# Minibinder designs against the neurotrophin receptor-interacting factor 1 SCAN box

The target is the SCAN box domain of mouse neurotrophin receptor-interacting factor 1.

Target sequence: RQKFRHFQYEESAGPQKAMSQLRKLCHQWLQPNTRSKKQILELLVLEQFLNALPEKFRVWVESQHPEDCKAVVALLENMTSVS

Starting binder, the first template: SKEEYKKLLKELEEGALKYAKQAEENGKNDFAAKILQTYVYIEAILELLIDDDPDDEPSEEEKEFLENEAENALKYFRELIKILEEQN

Predicted starting complex, target first:
Amino acid sequence: RQKFRHFQYEESAGPQKAMSQLRKLCHQWLQPNTRSKKQILELLVLEQFLNALPEKFRVWVESQHPEDCKAVVALLENMTSVS
Amino acid sequence: SKEEYKKLLKELEEGALKYAKQAEENGKNDFAAKILQTYVYIEAILELLIDDDPDDEPSEEEKEFLENEAENALKYFRELIKILEEQN
Repeated sequence: RQKFRHFQYEESAGPQKAMSQLRKLCHQWLQPNTRSKKQILELLVLEQFLNALPEKFRVWVESQHPEDCKAVVALLENMTSVS
Repeated sequence: SKEEYKKLLKELEEGALKYAKQAEENGKNDFAAKILQTYVYIEAILELLIDDDPDDEPSEEEKEFLENEAENALKYFRELIKILEEQN
């Protein structure tokens, strides 16, 4: 699960250090030195899709570490078909 | 423009640091985290628009997505600051 989304502020570090840590986590998530802009865009779209999910599905779907929106749709279809 | 995006990032960074410190001083560490996180997210998006690489140029549709995402994130950033100011 990406650490950028779950960042926790540590008061003793201060805002400058926290921003530096957030930049590091963002680079670990997006890997802009390795990925193309299209690949980074696909990650941003995935993040938006996951954020749009109802809470009752989001936690479980995120735990499956879907690689793209196609994988998220497949997970959701499996959940509804099990009922 | 790219120069406008660079200027915006400089102003937003200064604001993010200022308001995150204010949130910390008021015991609102969750707000401080969200302010800084939202700024870094905006920074990452705008850097994709600023970067000049002819071998990796976003399409017009991709640029529109990035610009819309940056606009939405900026609205959220301003909302966080507004909430913080109202709690003082």

All structures and binding effects described here are computed predictions, not experimental measurements.

## 1. Q22→I/E24→D

In binder helix 1, Q22 has no stable target contact, while E24 hydrogen-bonds to target Y9 and rests against Y9 and E11. The pair of changes is predicted to be harmless, and the template stays. I22 also makes no lasting contact. The shorter D24 loses target E11 but keeps the Y9 bond, which may suffice.

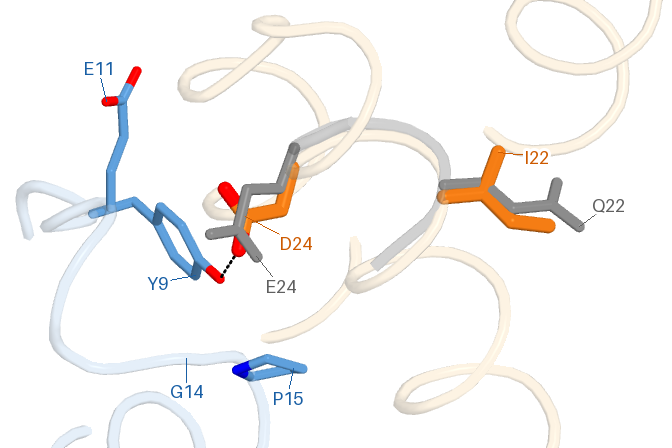
E24→D and Q22→I, with old side chains gray, new ones orange, and target residues including Y9 and E11 blue. Only one of the repeated predictions is pictured each time, with dashes for its possible hydrogen bonds; the discussion ignores those that don't recur across predictions.

## 2. L36→Y/V40→L/I45→K

In binder helix 2, L36 touches target Y9, P15 and M19, V40 meets target F4, L22, R23 and C26, and I45 grazes target L44. This design is predicted to bind far more weakly and is dropped. Y36 trades target Y9 and P15 for L22, L40 loses C26, and binder helix 1 sheds contacts. Crowding by the larger side chains, or the charge of K45 near a leucine, could be responsible.

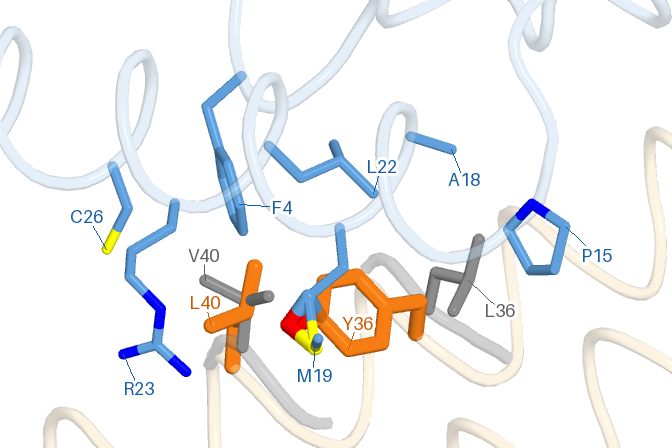
V40→L and L36→Y with target F4, P15, M19, L22 and C26.

## 3. E24→D/A33→G

Binder E24 contacts target Y9 and E11, and A33, in helix 2, touches target F7. Predicted binding hardly moves, so the template stands. D24 again holds target Y9, though near the like charge of E11, and G33 gives up F7, suggesting that this methyl contact is dispensable.

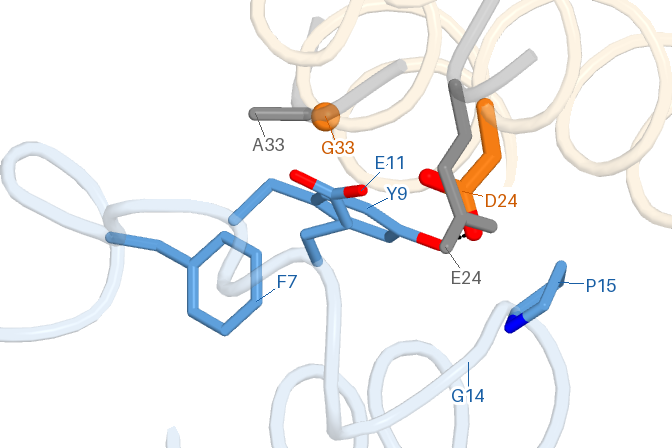
E24→D and A33→G with target F7, Y9 and E11.

## 4. L17→I/E24→K

In binder helix 1, L17 lies against target P15, Q16 and M19, and E24 bonds to target Y9. The changes are predicted to impair binding and are discarded. I17 keeps the same partners. K24 bonds to the target backbone at E10, E11 and A13 instead of to Y9, and binder N29 and L36 also lose Y9. A looser hold on that tyrosine may be the cost.

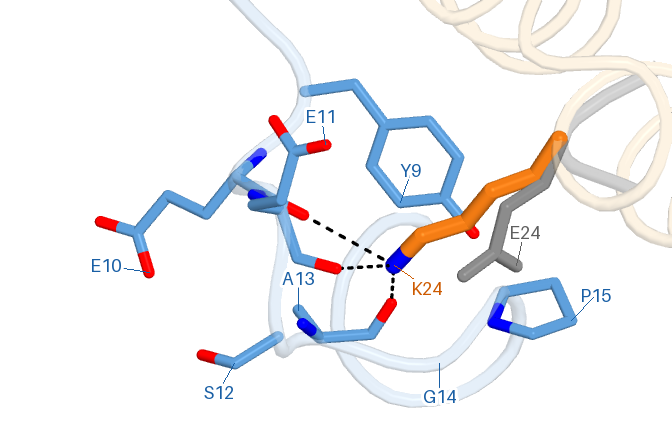
E24→K with target Y9, E10, E11 and A13.

## 5. E24→D/P58→L/F65→W

Binder E24 bonds to target Y9, loop residue P58 touches target K37, and F65, in helix 3, covers target L41, L44 and V45. Predicted to bind more tightly, this design becomes the template. D24 retains Y9, L58 retains K37, and W65 additionally reaches target Q48. The broader ring may bury more surface, although its effect is not isolated.

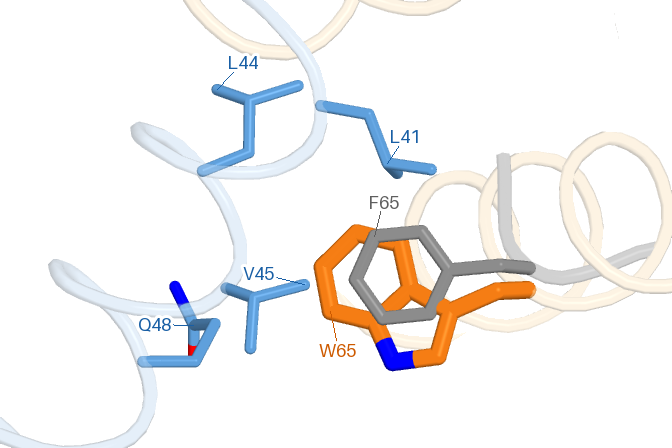
F65→W with target L41, L44, V45 and Q48.

## 6. A20→I/D56→Q

Binder A20, in helix 1, brushes target P15. Loop residue D56 sits against target S36 and K37, hydrogen-bonding with the latter. The combination is computed to be strongly unfavorable and is dropped. I20 presses on target Y9 and P15 while binder E13 and L17 lose contacts, and Q56 loses the bond from its own backbone to K37. Bulk at position 20 may displace helix 1.

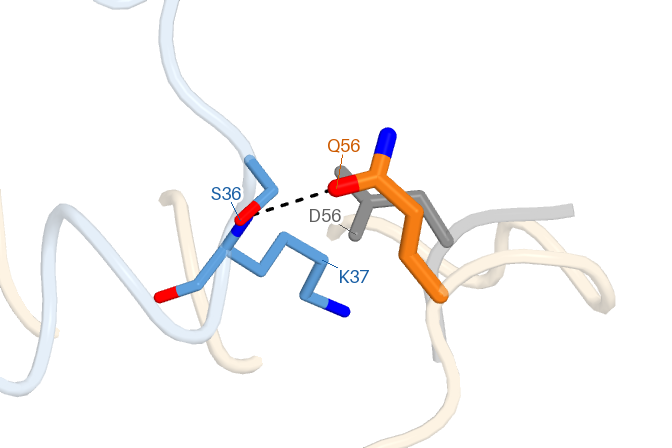
D56→Q with target S36 and K37.

## 7. A32→L/Y39→F/W65→Y

In binder helix 2, A32 touches target Y9 and Y39 touches target M19; W65 spans target L41, L44, V45 and Q48. By the model, this design is about as likely to bind as the template, which stays. L32 and F39 keep their partners, while Y65 holds only L41 and V45. Different aromatic rings seem acceptable there.

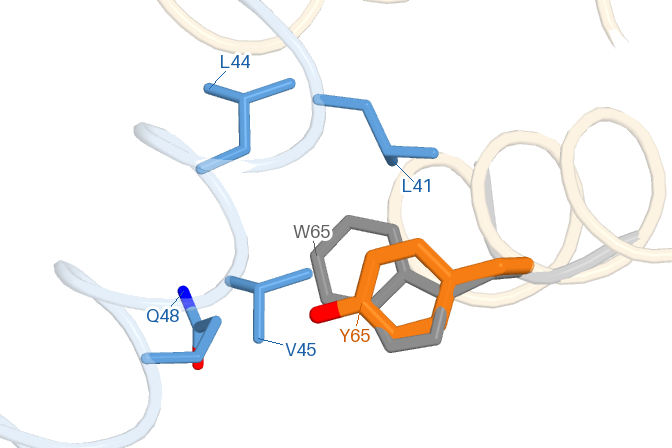
W65→Y with target L41, L44, V45 and Q48.

## 8. K21→Q/A33→G

Binder K21, in helix 1, skims target P15, and A33 rests on target F7. These changes are predicted to be slightly helpful and enter the template. Q21 and neighboring A20 now settle against P15, while G33 makes only glancing contacts. Helix 1 may sit more snugly, but neither change is tested alone.

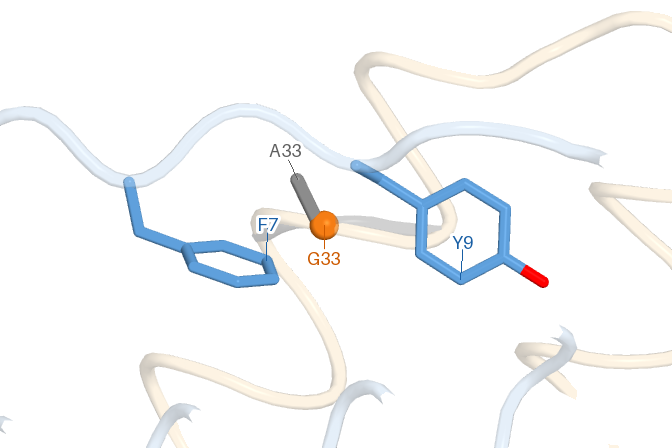
A33→G with target F7 and Y9.

## 9. A44→Y/E69→S

Binder A44, in helix 2, just reaches target C26 and L30, and E69, in helix 3, touches and hydrogen-bonds to target Q48. The computed effect is neutral, leaving the template unchanged. Y44 lies against C26 and L30 and bonds to the backbone of target R23, while S69 keeps only the Q48 bond. A gain and a loss may cancel.

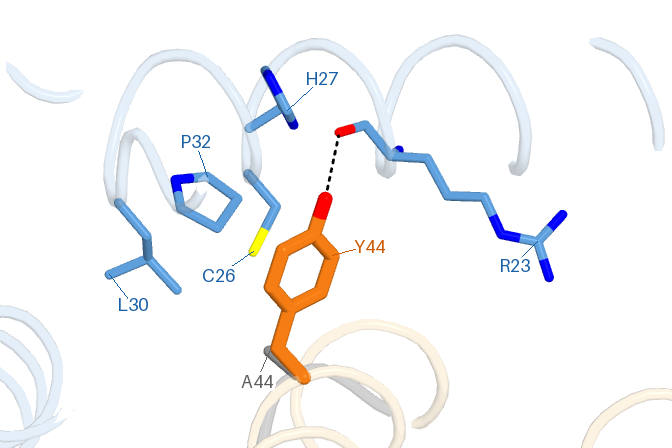
A44→Y with target R23, C26 and L30.

## 10. L36→M/V40→I/D56→Q

Binder L36 contacts target Y9, P15 and M19, V40 meets target F4, L22, R23 and C26, and D56 holds target S36 and K37. Together the changes are predicted to be harmless, but are not carried forward. M36 swaps target Y9 for A18 and L22, I40 keeps all of valine's partners, and Q56 again loses a backbone bond. Tolerance of Q56 here points toward I20 as the likelier problem in design 6.

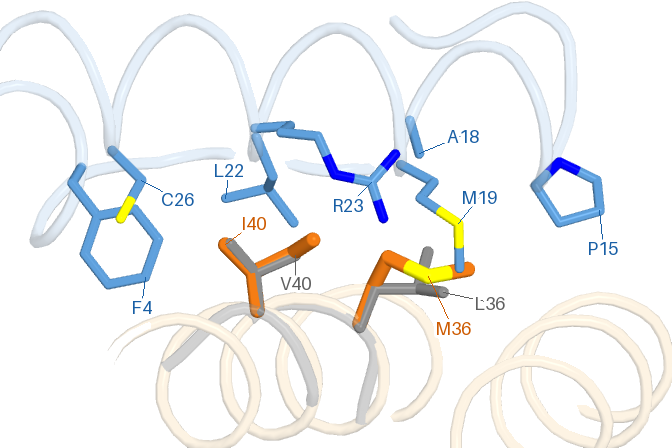
V40→I and L36→M with target F4, A18, M19, L22 and C26.

## 11. Y39→F/E69→L

Binder Y39 leans on target M19, and E69 contacts only target Q48. The pair is predicted to improve binding and joins the template. F39 keeps M19. L69 covers target L44, V45 and Q48, bonding to Q48 through its backbone. Binder Y41 and I45 gain contacts with target L44 as W65 withdraws from it. Leucine plausibly suits this nonpolar patch better than glutamate, although F39 may contribute.

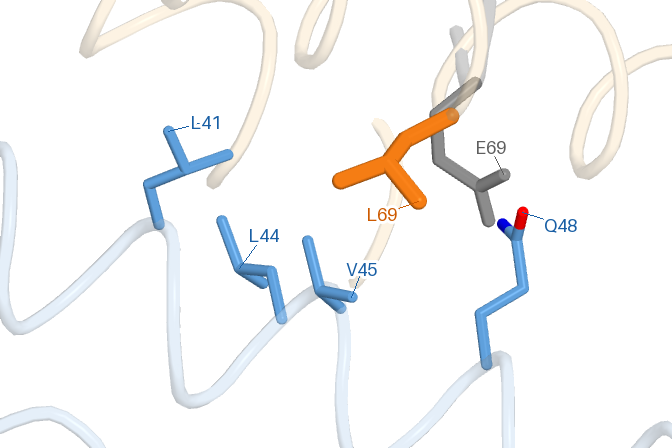
E69→L with target L44, V45 and Q48.

## 12. N29→W/D56→N/A73→N

Binder N29, in helix 2, touches target Y9, D56 holds target S36 and K37, and A73, in helix 3, grazes target Q48. The model finds this design less likely to bind, so it is set aside. W29 adds target E11 and N73 bonds to Q48, but binder Y41 loses its Q48 bond. N56 loses a backbone bond to target K37, and binder D51 its salt bridge. Design 10 tolerates similar loop losses, so the contacts give no clear explanation.

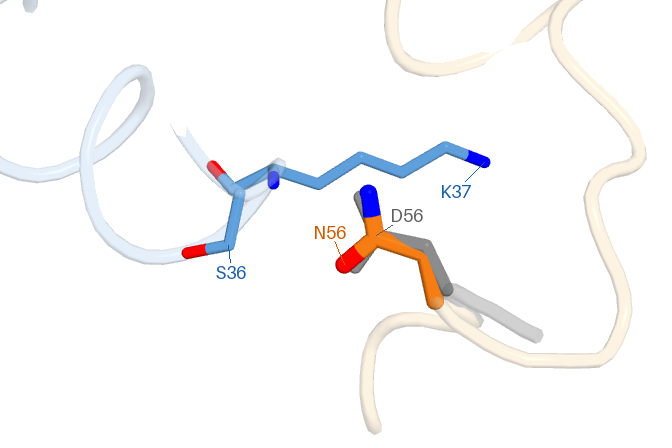
D56→N with target S36 and K37.

## 13. A20→V/Q37→W/D56→Y

Binder A20 touches target P15, and D56 bonds with target K37. Binder Q37, in helix 2, bonds to the backbone of target F4 and R5 and touches L22. The changes are predicted to be harmful and are not kept. V20 adds target Y9, W37 gains target E47 but loses the R5 bond, and Y56 touches K37 without hydrogen bonds. Added bulk apparently fails to replace polar contacts, though no single change can be blamed.

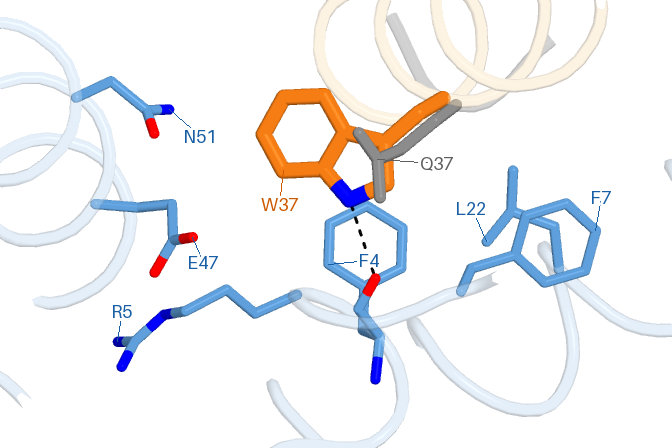
Q37→W with target F4, R5, L22 and E47.

## 14. I45→D/L69→S

Binder I45 rests on target L44, and L69 covers target L44, V45 and Q48. This design is predicted to bind more weakly, and the template stays. D45 scarcely reaches L44, S69 only bonds to Q48, and binder Y41 loses target F4 and W29. Polar replacements probably leave the hydrophobic patch poorly covered.

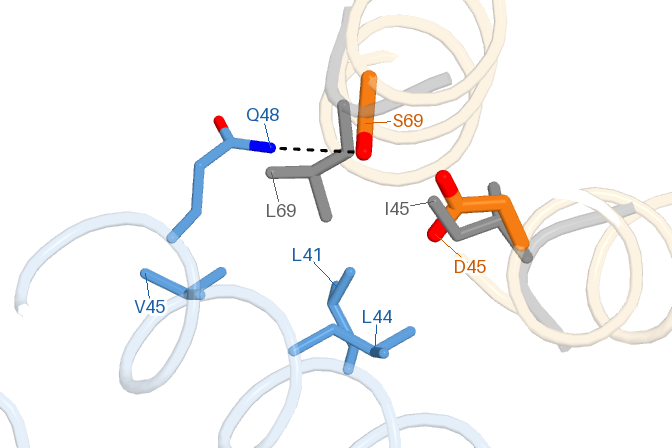
L69→S and I45→D with target L44, V45 and Q48.

## Final design and what the target favors

Design 11 is the best overall, predicted to bind far more tightly than the start, with a confidently modelled interface. It carries K21→Q/E24→D/A33→G/Y39→F/P58→L/F65→W/E69→L.

Final sequence: SKEEYKKLLKELEEGALKYAQQADENGKNDFAGKILQTFVYIEAILELLIDDDPDDELSEEEKEWLENLAENALKYFRELIKILEEQN

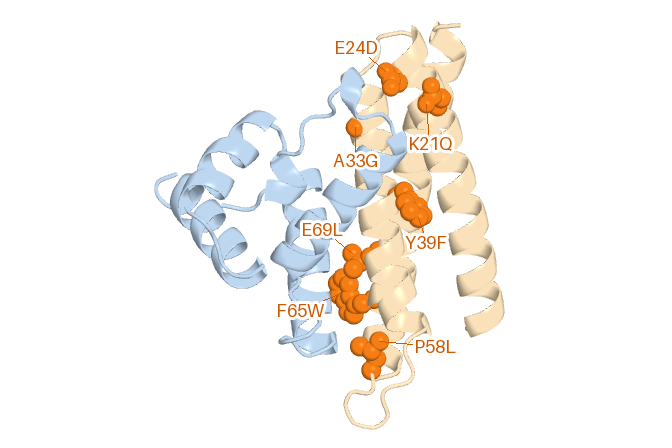
The final complex, with the target pale blue, the binder pale orange, and side chains that differ from the start as orange spheres.

The predictions favor nonpolar cover for target L41, L44 and V45: an aromatic residue at binder position 65, leucine at 69 and isoleucine at 45, with binder Y41 reaching across to target F4 and W29. Around target M19 and L22, they favor moderate size, with leucine or methionine at binder 36 and valine or isoleucine at 40.

The preferred polar contacts come from an acidic residue at binder 24 for target Y9, glutamine at 37 for the target backbone, and binder E13 and E43 for target R23. Binder D51 and D56 hold target K37, though glutamine can be tolerated at 56.

Changes to avoid, each seen only in combination, are branched residues at binder 20, lysine at 24, tyrosine at 36 with leucine at 40, large aromatics at 37 and 56, charge at 45, and serine in place of leucine at 69.